# Reading a basic helical epitope: an antibody Fv against a DUF1318 domain-containing protein

The residue that best defines this site is the target's Arg88, a helical residue that the starting antibody approached with four residues of a single loop. In heavy-chain CDR-H3, Asp102 and Glu109 formed salt bridges with it, Leu106 packed against it, and the backbone of Leu104 hydrogen-bonded to it. Around it lay more positive charge (Lys66, Arg67, Arg73, Lys92, Lys96) and a few greasy patches, notably Ile74, Ala77, Ile80 and Ala89.

The target is a DUF1318 domain-containing protein from Gammaproteobacteria. Structures and binding effects here were all computed, never measured; they are plausible, but they remain predictions.

Target sequence: MSTRSLGFALLFGLLALMGGRETLAADLSLSSAKTQGLVGEQYDGYLGRVAGGADVQRLIANVNAKRRAQYQRIAQANNISLAAVEARAGQKTIEKTAPGHLIKLQGQGWRKK

Starting antibody, heavy and light variable domains: VH: QVQLVQSGGGVVQPRRSLRLSCAASGFTFSDYLMHWVRQAPGKGLEWVAVIMRNGRVPYYADSVKGRFTVSRDNSKNTLYLQMNSLRAEDTSVYYCARGKPDPLALPWEFFQMETWGQGTLVTVSS VL: QPVLTQPPSASGSPGQRVTISCSGSSSNDDPQDVNWYQQLPGTAPKLLIYSDDKRPSGVPDRFSGSKSGTSASLAISGLQSEDEAVYYCAAPQDIAEVTLVFGGGTKLTVL

Folding the sequences together gives this model.
């Protein structure tokens, strides 16, 4: 079975390789989760859960762990705090969020971009 | 005048090594991320590597990881690519390129490559 | 490996508008901060568009970029014979990913 590289989130945290079969349903991708209103971008540079169960929580955990690791490397490489990188990343990911997808600004609930 | 002048290319046998150089002038070299991008004959562009301003943090494409080393000497305004364990599929024109001049740039912004060298051909042939 | 898909070729007549598409891989993830490069025969690439829709100084406004969903587009209006080139889209896939993927390139012919 040709298992294609799954969504963006799967590149960073999912892909069990290769059990040798067809998956029952496509794994939840970051793009699909955003389109369904299950996750959104937060001011702190990480995904947050808006709705959904264990599969959504696993997606978020995997993506956020990879993001945090890279934010730490960037902070160290530029001699700036992790918090500064996280804040700048949150600003960027919210700015680039497609209209209709969910965002969470500091001190606010979820709302559509 | 902003310039990137490349050197060090040539013909080399498989499993051998070659070092490319890219000399910068007309700007403050240490303010910029620097990239290598390659293009196999008749094919498209492939990003190879980037190195952060201070020379301490490189990133590589999977196709070259473990074989190529990007480095820079800010005192000489020069970017390098050390290519070890060369393979036939490494045959390409190699371009150096200047990235964004922002010490707070985040990964999506690294790849705004406005200034390019003229390219250096590397041929890996038996 | 993520892939950015472009049509291998496009064509138009002088004065016309042509649009070149760039879509993300089978992953359905949206490409972010899409850049476009023009490569004239025998030359290094030239940055035409960065951050999806912004032009560097010196790039004419008849070149424009846009992004919608999983796709990005380069539009060239007022097509000229010197626009005959190969056009590449390029993007990282996540804010924390320090890699760049180029599309396969679109060879534009001006008839």
């Amino acid at each position: 079975m040709s298992t294609r590289s799954l969504g963006f989130a799967l590149l960073f945290g999912l892909l069990a390789l290769m059990g040798g079969r067809e998956t029952l349903a496509a794994d939840l991708s970051l793009s699909s989760a955003k389109t369904q209103g299950l996750v959104g971008e937060q001011y702190d540079g990480y995904l947050g859960r808006v709705a959904g169960g264990a599969d959504v929580q696993r997606l978020i955990a995997n993506v956020n762990a990879k993001r945090r690791a890279q934010y730490q490397r960037i902070a160290q490489a530029n001699n700036i705090s992790l918090a500064a990188v996280e804040a700048r990343a949150g600003q960027k990911t919210i700015e680039k969020t497609a209209p209709g997808h969910l965002i969470k600004l500091q001190g606010q609930g979820w709302r559509k971009k | 005048q902003v310039q990137l002048v490349q050197s060090g290319g040539g013909v080399v046998q498989p499993r051998r090594s070659l070092r490319l150089s890219c000399a910068a002038s007309g700007f403050t070299f240490s303010d910029y991320l620097m990239h290598w991008v390659r293009q196999a004959p008749g094919k498209g562009l492939e990003w190879v590597a980037v190195i952060m301003r201070n020379g301490r943090v490189p990133y590589y494409a999977d196709s070259v990881k473990g074989r190529f080393t990007v480095s820079r000497d800010n005192s000489k305004n020069t970017l390098y690519l050390q290519m070890n364990s060369l393979r036939a599929e490494d045959t390409s024109v190699y371009y150096c390129a200047r990235g964004k001049p922002d010490p707070l740039a985040l990964p999506w912004e690294f790849f705004q490559m406005e200034t390019w060298g003229q390219g250096t051909l590397v041929t890996v042939s038996s | 490996q993520p892939v950015l898909t472009q049509p291998p070729s496009a064509s138009g007549s002088p004065g016309q508008r042509v649009t070149i598409s760039c879509s993300g891989s089978s992953s359905n993830d949206d490409p972010q901060d899409v850049n476009w490069y023009q490569q004239l025969p025998g030359t290094a690439p030239k940055l035409l568009i960065y951050s999806d829709d912004k032009r560097p100084s010196g790039v004419p406004d008849r070149f424009s970029g846009s992004k919608s969903g999983t796709s990005a587009s380069l539009a060239i209006s007022g097509l000229q014979s010197e626009d005959e080139a190969v056009y590449y889209c390029a993007a990282p896939q996540d804010i924390a990913e320090v890699t760049l993927v180029f599309g396969g390139g679109t060879k534009l012919t001006v008839l």

Residues are numbered sequentially along each chain as shown, not by an antibody scheme. Each mutant was built on the template, meaning the best-ranked design up to that point.

## 1. Heavy-chain Tyr59His

Tyr59 sits in CDR-H2, where its ring packed on the target's Arg73. The replacement kept an aromatic ring but made it smaller and more polar.

This mutant ranked worse than the template, which stayed unchanged. His59 still packed on Arg73 and even gained a hydrogen bond to it, so the local contacts don't explain the result. The binding pose shifted, however: heavy-chain Val57 came off Ala77, while Leu106 and Glu109 both lost Arg88. Those distant losses are the likelier cause.

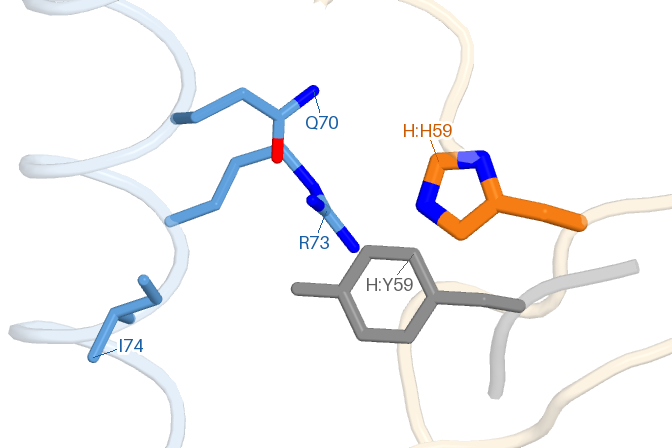
Heavy-chain Tyr59His, with the old side chain in gray, the new one in orange and target residues Gln70, Arg73 and Ile74 in blue. Here and below, any dashes link polar atoms that lie close in one sampled model; the text follows the consensus of the predictions, so the two can differ.

## 2. Heavy-chain Ala105Val with light-chain Ala96Ser and Val98Pro

Ala105, in CDR-H3, had no steady contact with the target. In CDR-L3, Ala96 lightly touched the target's Lys66 and Gln70, and Val98 grazed Gln70.

The modelled interaction got stronger, and all three replacements were carried into the template. Val105 made slight contact with Ile74, Ser96 packed on Lys66, and Pro98 packed on Gln70. Elsewhere, heavy-chain Trp108 reached Tyr71, light-chain Ser51 hydrogen-bonded to Lys92, and light-chain Lys54 paired with Glu95, though Val57 lost Ala77. The fuller set of contacts probably helped, but the credit can't be divided among the three.

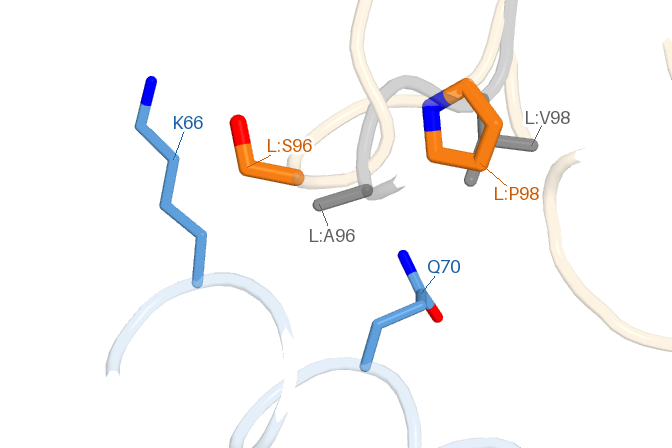
Light-chain Ala96Ser and Val98Pro near target residues Lys66 and Gln70.

## 3. Heavy-chain Val105Asp with light-chain Asp29Trp and Ile95Leu

Val105 only grazed Ile74. Light-chain Asp29, in CDR-L1, held a salt bridge with the target's Lys66. Ile95, in CDR-L3, packed on Arg67, and its backbone hydrogen-bonded to Gln70.

Predicted affinity decreased, so the template was kept. Asp105 lightly touched Arg88, Trp29 had no steady contact, and Leu95 packed on Arg67 and Thr93 without the backbone bond. The pose also moved, costing heavy-chain Pro103 its contact with Asn78 and Leu104 its contacts with Ala84 and Val85. Losing the charge pair with Lys66 may have contributed, but three changes were made at once.

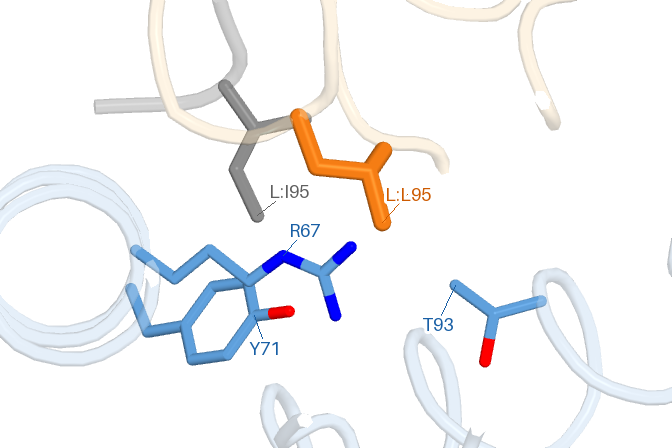
Light-chain Ile95Leu near target residues Arg67, Tyr71 and Thr93.

## 4. Light-chain Asn28His, Asp33Trp and Ser51Asp

Asn28 and Asp33 belong to CDR-L1, Ser51 to CDR-L2. Asn28 brushed the target's Ser29 and Leu30, Asp33 formed salt bridges with Lys92 and Lys96, and Ser51 hydrogen-bonded to Lys92.

The replacements were predicted to weaken binding, and none was kept. Trp33 packed on Lys96, while Asp51 bonded to Lys96 through both its charge and its backbone. His28 made only light contact with Leu30 and Ser31. Heavy-chain Val57 and Tyr59 gained packing, but Arg53 lost its hydrogen bond to Asn78. One plausible reason is that Lys92 lost both of its polar light-chain partners.

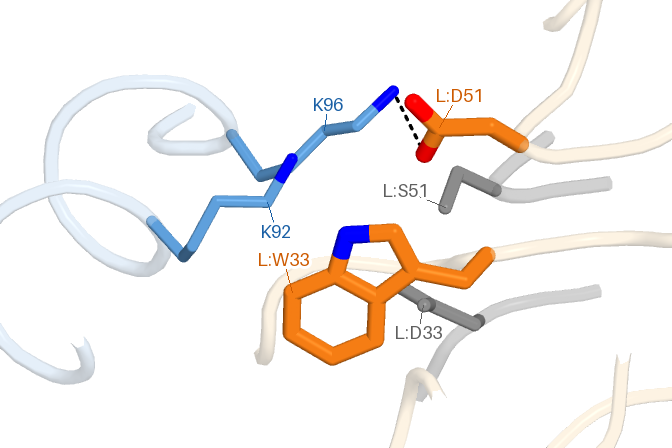
Light-chain Asp33Trp and Ser51Asp near target residues Lys92 and Lys96.

## 5. Heavy-chain Tyr59Pro and Leu106Gln with light-chain Ile95Val

In the template, Tyr59 hydrogen-bonded to the target's Gln70. Leu106, in CDR-H3, packed on Arg88, Ala89 and Lys92. Ile95 packed on Arg67, with its backbone bonded to Gln70.

This mutant ranked far worse, leaving the template as it was. The model could not place it reliably on the target, so there are no new contacts worth interpreting. Proline has no hydroxyl with which to replace Tyr59's hydrogen bond, which may be part of the problem; the shares of the other two replacements are unknown.

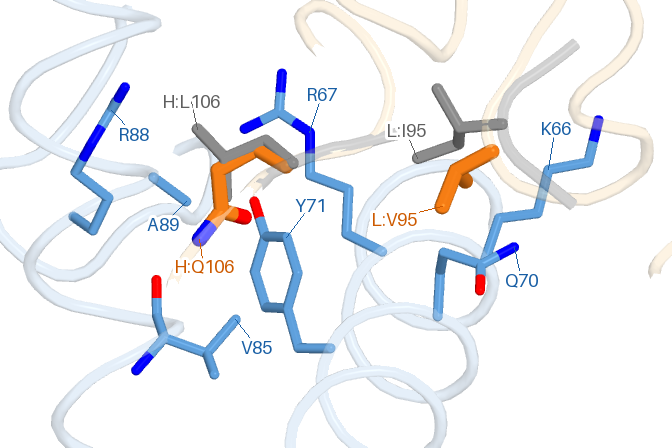
Heavy-chain Leu106Gln and light-chain Ile95Val near target residues Lys66, Arg67, Gln70, Tyr71, Val85, Arg88 and Ala89.

## 6. Heavy-chain Asp102Glu

Asp102 opens the part of CDR-H3 that faces the target's Arg88. In the template it touched that arginine only lightly. The replacement kept the negative charge and lengthened the side chain.

Predicted affinity fell, and Asp102 was retained. Glu102 had no steady contact with the target. Next to it, Pro103 lost its packing and backbone hydrogen bond to Asn78, and Leu104 lost Ala84. Since the charge was unchanged, the extra length is the likely culprit.

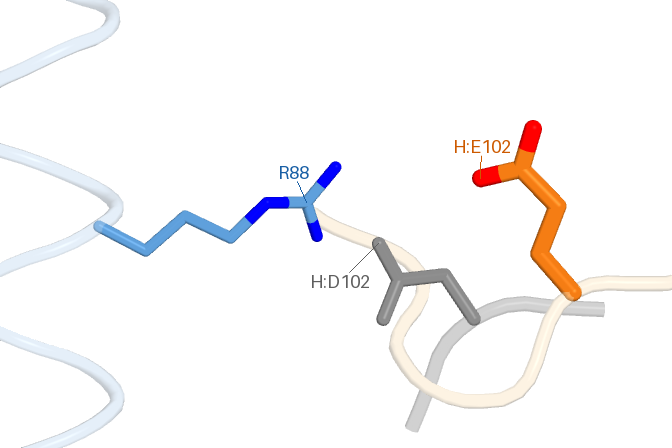
Heavy-chain Asp102Glu near target residue Arg88.

## 7. Heavy-chain Arg53Asn with light-chain Asp33Thr and Ser51His

Arg53, in CDR-H2, hydrogen-bonded to the target's Asn78. Asp33 again held Lys92 and Lys96 by salt bridges, and Ser51 hydrogen-bonded to Lys92.

The modelled interaction got much weaker, and the template did not change. No trustworthy placement of this mutant emerged, so its contacts can't be read. Threonine carries no charge to pair with the two lysines, a probable handicap, though the trio can't be separated.

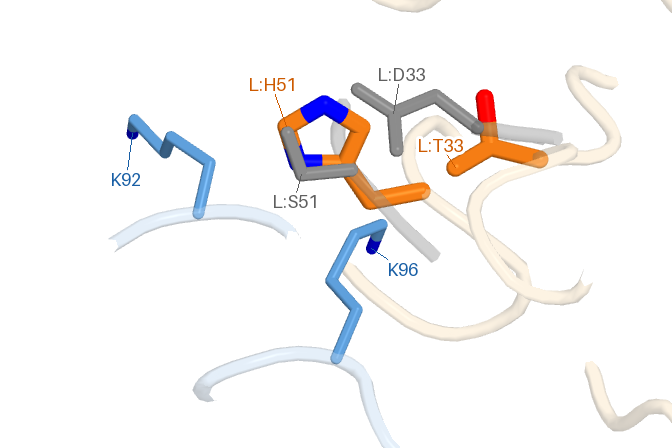
Light-chain Asp33Thr and Ser51His near target residues Lys92 and Lys96.

## 8. Heavy-chain Arg56Ser and Leu104Ile with light-chain Gln32Tyr

Arg56, in CDR-H2, grazed the target's Gln76. Leu104, in CDR-H3, packed on Ile80, Ala84, Val85 and Arg88. Gln32, in CDR-L1, used its backbone to hydrogen-bond to Lys96.

Ranked better than its predecessor, this mutant became the new template with all three replacements. Yet little changed at the interface: Ser56 lightly touched Ala77, Ile104 packed on the same four residues, and Tyr32 kept the backbone bond. Pro103 even lost its packing on Asn78. The contacts don't explain the gain, nor do they show which replacement mattered.

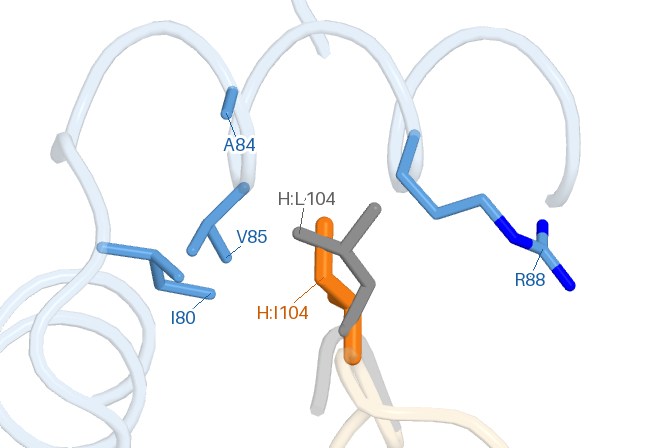
Heavy-chain Leu104Ile near target residues Ile80, Ala84, Val85 and Arg88.

## 9. Heavy-chain Trp108Phe

Trp108, in CDR-H3, packed on the target's Arg67, Tyr71 and Thr93. The replacement preserved aromaticity but gave up size.

The change was predicted to weaken binding severely, so tryptophan stayed. Phe108 packed on Lys92 and Thr93 but no longer reached Arg67 or Tyr71. Tyr59 and light-chain Ile95 picked up some packing, while Ile104 lost Ala84, Pro107 lost Gln70 and light-chain Asp30 lost Leu30. The smaller ring probably could not cover the same surface.

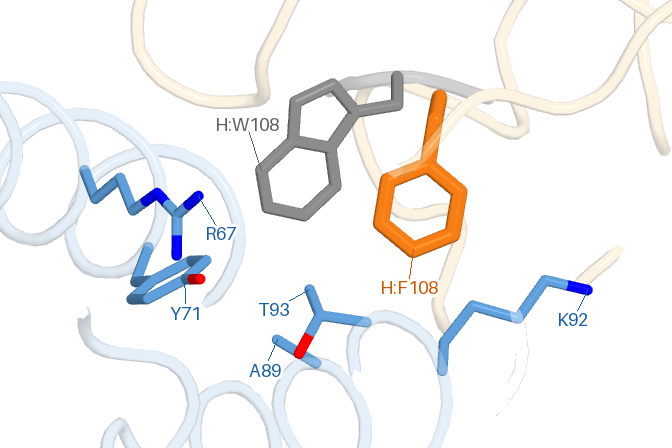
Heavy-chain Trp108Phe near target residues Arg67, Tyr71, Ala89, Lys92 and Thr93.

## 10. Heavy-chain Ser56Arg, Leu106Pro and Pro107Leu

Ser56 had only light contact with the target's Ala77. Leu106 packed on Arg88, Ala89 and Lys92, and its neighbor Pro107 on Gln70 and Ile74.

This mutant ranked far worse, and the template was untouched. Arg56 brushed Gln76, Ala77 and Asn79, Pro106 kept only Arg88, and Leu107 held the same two residues as before. Tyr59 lost its hydrogen bond to Gln70, and the backbone of light-chain Asp30 lost its bond to Arg67. Proline's smaller side chain may cover too little at 106, but the changes were not tested apart.

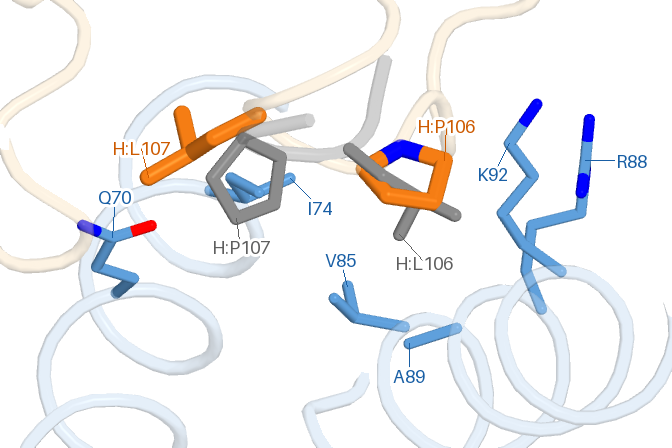
Heavy-chain Leu106Pro and Pro107Leu near target residues Gln70, Ile74, Val85, Arg88, Ala89 and Lys92.

## 11. Light-chain Pro31Asp

Pro31, in CDR-L1, packed on the target's Thr93 and Lys96. The replacement put a negative charge in its place.

Predicted affinity increased, and Asp31 joined the template. It formed a salt bridge with Lys34, and its backbone hydrogen-bonded to Lys96, taking over from the backbone of Tyr32. Nearby, Asp29 paired with Lys66 and Asp30 with Arg67, although Asp30 lost its packing on Leu30. An added negative charge probably suits this strongly basic surface, and here the gain belongs to a single replacement.

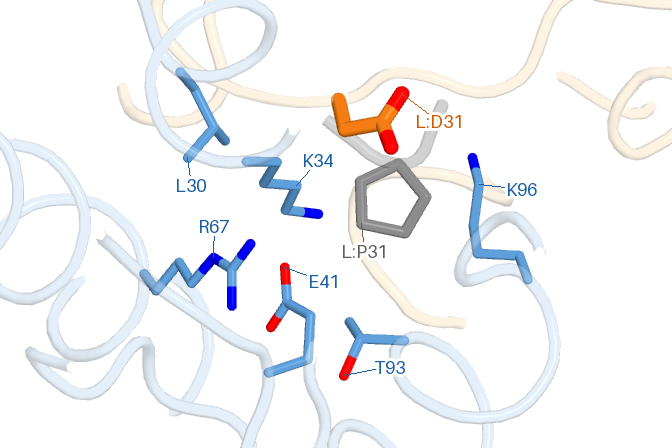
Light-chain Pro31Asp near target residues Leu30, Lys34, Glu41, Arg67, Thr93 and Lys96.

## 12. Light-chain Ser51Gly, Asp52Phe and Ile95Tyr

In CDR-L2, Ser51 hydrogen-bonded to the target's Lys92 and Asp52 lightly touched Lys96. Ile95 packed on Lys66 and Arg67, with its backbone bonded to Gln70.

The modelled interaction became far weaker, and the template stood. Gly51 and Phe52 had no steady contact, and Tyr95 packed only on Arg67, without the backbone bond. Trp108 gained Lys96 but lost Arg67, Tyr71 and Ala89. Neither glycine nor phenylalanine offers a polar or charged side chain to the nearby lysines, which may have hurt, but Tyr95 could be equally to blame.

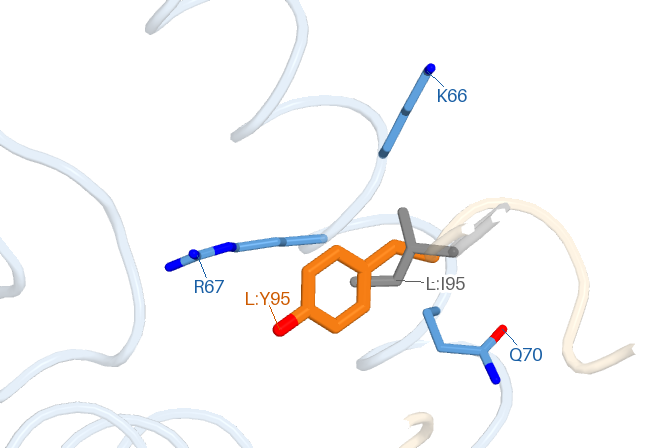
Light-chain Ile95Tyr near target residues Lys66, Arg67 and Gln70.

## 13. Heavy-chain Phe110Tyr with light-chain Asp29Ser and Pro98Lys

Phe110, in CDR-H3, packed on the target's Gln70 and Ile74. Asp29 paired with Lys66, and Pro98 touched Gln70 lightly.

Against the template, this mutant ranked far worse, and nothing was carried forward. Lys98 did gain a hydrogen bond and packing with Gln70, but its positive charge lay close to Arg73. Tyr110 only grazed Ile74, and Ser29 had no steady contact. Trp108 lost Arg67 and Tyr71, and Asp30 lost its salt bridge with Arg67. Repulsion between Lys98 and Arg73 is one likely cost among several.

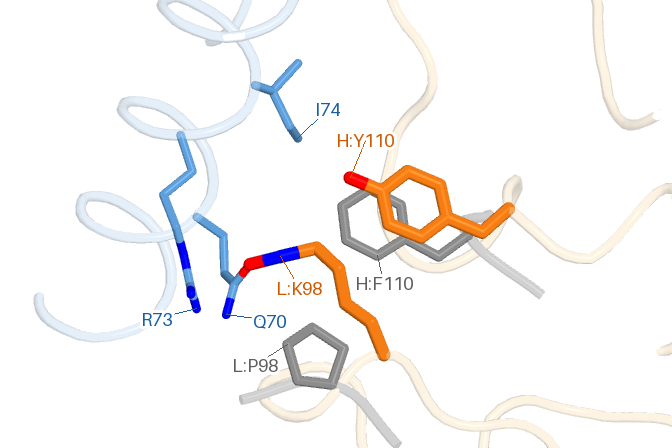
Heavy-chain Phe110Tyr and light-chain Pro98Lys near target residues Gln70, Arg73 and Ile74.

## 14. Heavy-chain Pro107Leu with light-chain Ser27Phe and Asp30Thr

Pro107 packed on the target's Gln70, Tyr71 and Ile74. In CDR-L1, Ser27 had no steady contact, while Asp30 paired with Arg67 despite lying close to the like-charged Glu41.

A large loss of affinity was predicted, and the template was retained. Leu107 barely reached Gln70, Phe27 lightly touched Ser31, and Thr30 had no steady contact. Tyr59 lost its hydrogen bond to Gln70, Trp108 lost Tyr71, and Phe110 lost Gln70. Giving up the charge pair with Arg67 probably hurt, though the contribution of Leu107 can't be separated from it.

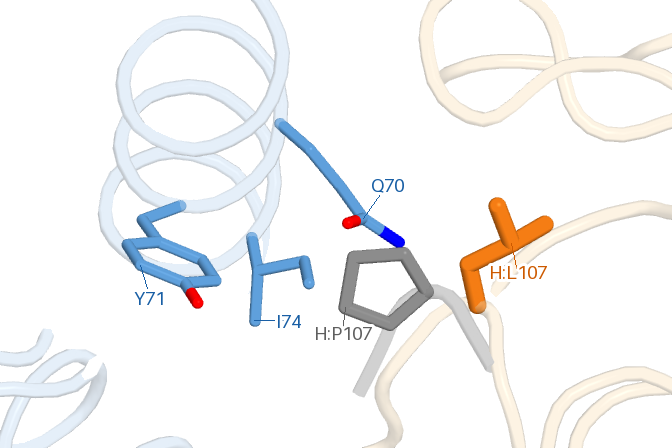
Heavy-chain Pro107Leu near target residues Gln70, Tyr71 and Ile74.

## The best design and what this target wants

The best-ranked design was the template from mutant 11. It combined heavy-chain Arg56Ser, Leu104Ile and Ala105Val with light-chain Pro31Asp, Gln32Tyr, Ala96Ser and Val98Pro, and it ranked far better than the starting antibody in the predictions.

Best design, heavy and light variable domains: VH: QVQLVQSGGGVVQPRRSLRLSCAASGFTFSDYLMHWVRQAPGKGLEWVAVIMRNGSVPYYADSVKGRFTVSRDNSKNTLYLQMNSLRAEDTSVYYCARGKPDPIVLPWEFFQMETWGQGTLVTVSS VL: QPVLTQPPSASGSPGQRVTISCSGSSSNDDDYDVNWYQQLPGTAPKLLIYSDDKRPSGVPDRFSGSKSGTSASLAISGLQSEDEAVYYCAAPQDISEPTLVFGGGTKLTVL

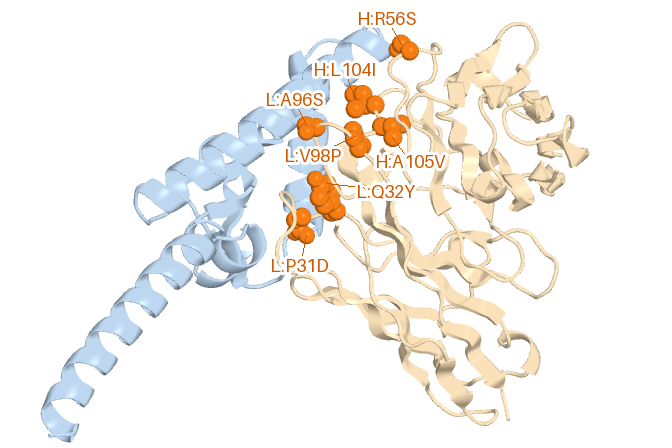
The whole final complex, with the target in pale blue, the binder in pale orange and the side chains that differ from the start as orange spheres.

The predictions favor a binder that brings negative charge to the target's basic helices. In CDR-L1, Asp29, Asp30, Asp31 and Asp33 paired with Lys66, Arg67, Lys34 and the Lys92/Lys96 pair respectively. Only Asp31 was isolated as a gain; mutants that neutralized the other three all ranked worse, but always with other changes. Placement matters too: Asp102 was favored over the longer glutamate, and aspartates at heavy-chain 105 and light-chain 51 appeared only in mutants that lost ground.

CDR-H3 needs a broad, mostly hydrophobic face. Trp108 has the clearest support, since phenylalanine alone was predicted to cost a great deal. A branched aliphatic residue suits 104, where leucine and isoleucine made the same contacts. Leu106, Pro107 and Phe110 are best kept, with less certainty, because their replacements were never tested alone.

Tyr59 in CDR-H2 is also worth keeping: histidine alone ranked worse, and proline did so in company. Ser51 and Ile95 on the light chain deserve similar caution, as every mutant that changed them ranked worse, always alongside other replacements. What the predictions advise avoiding is lost acid in CDR-L1, a trimmed Trp108 and, more tentatively, a new positive charge at light-chain 98, close to Arg73.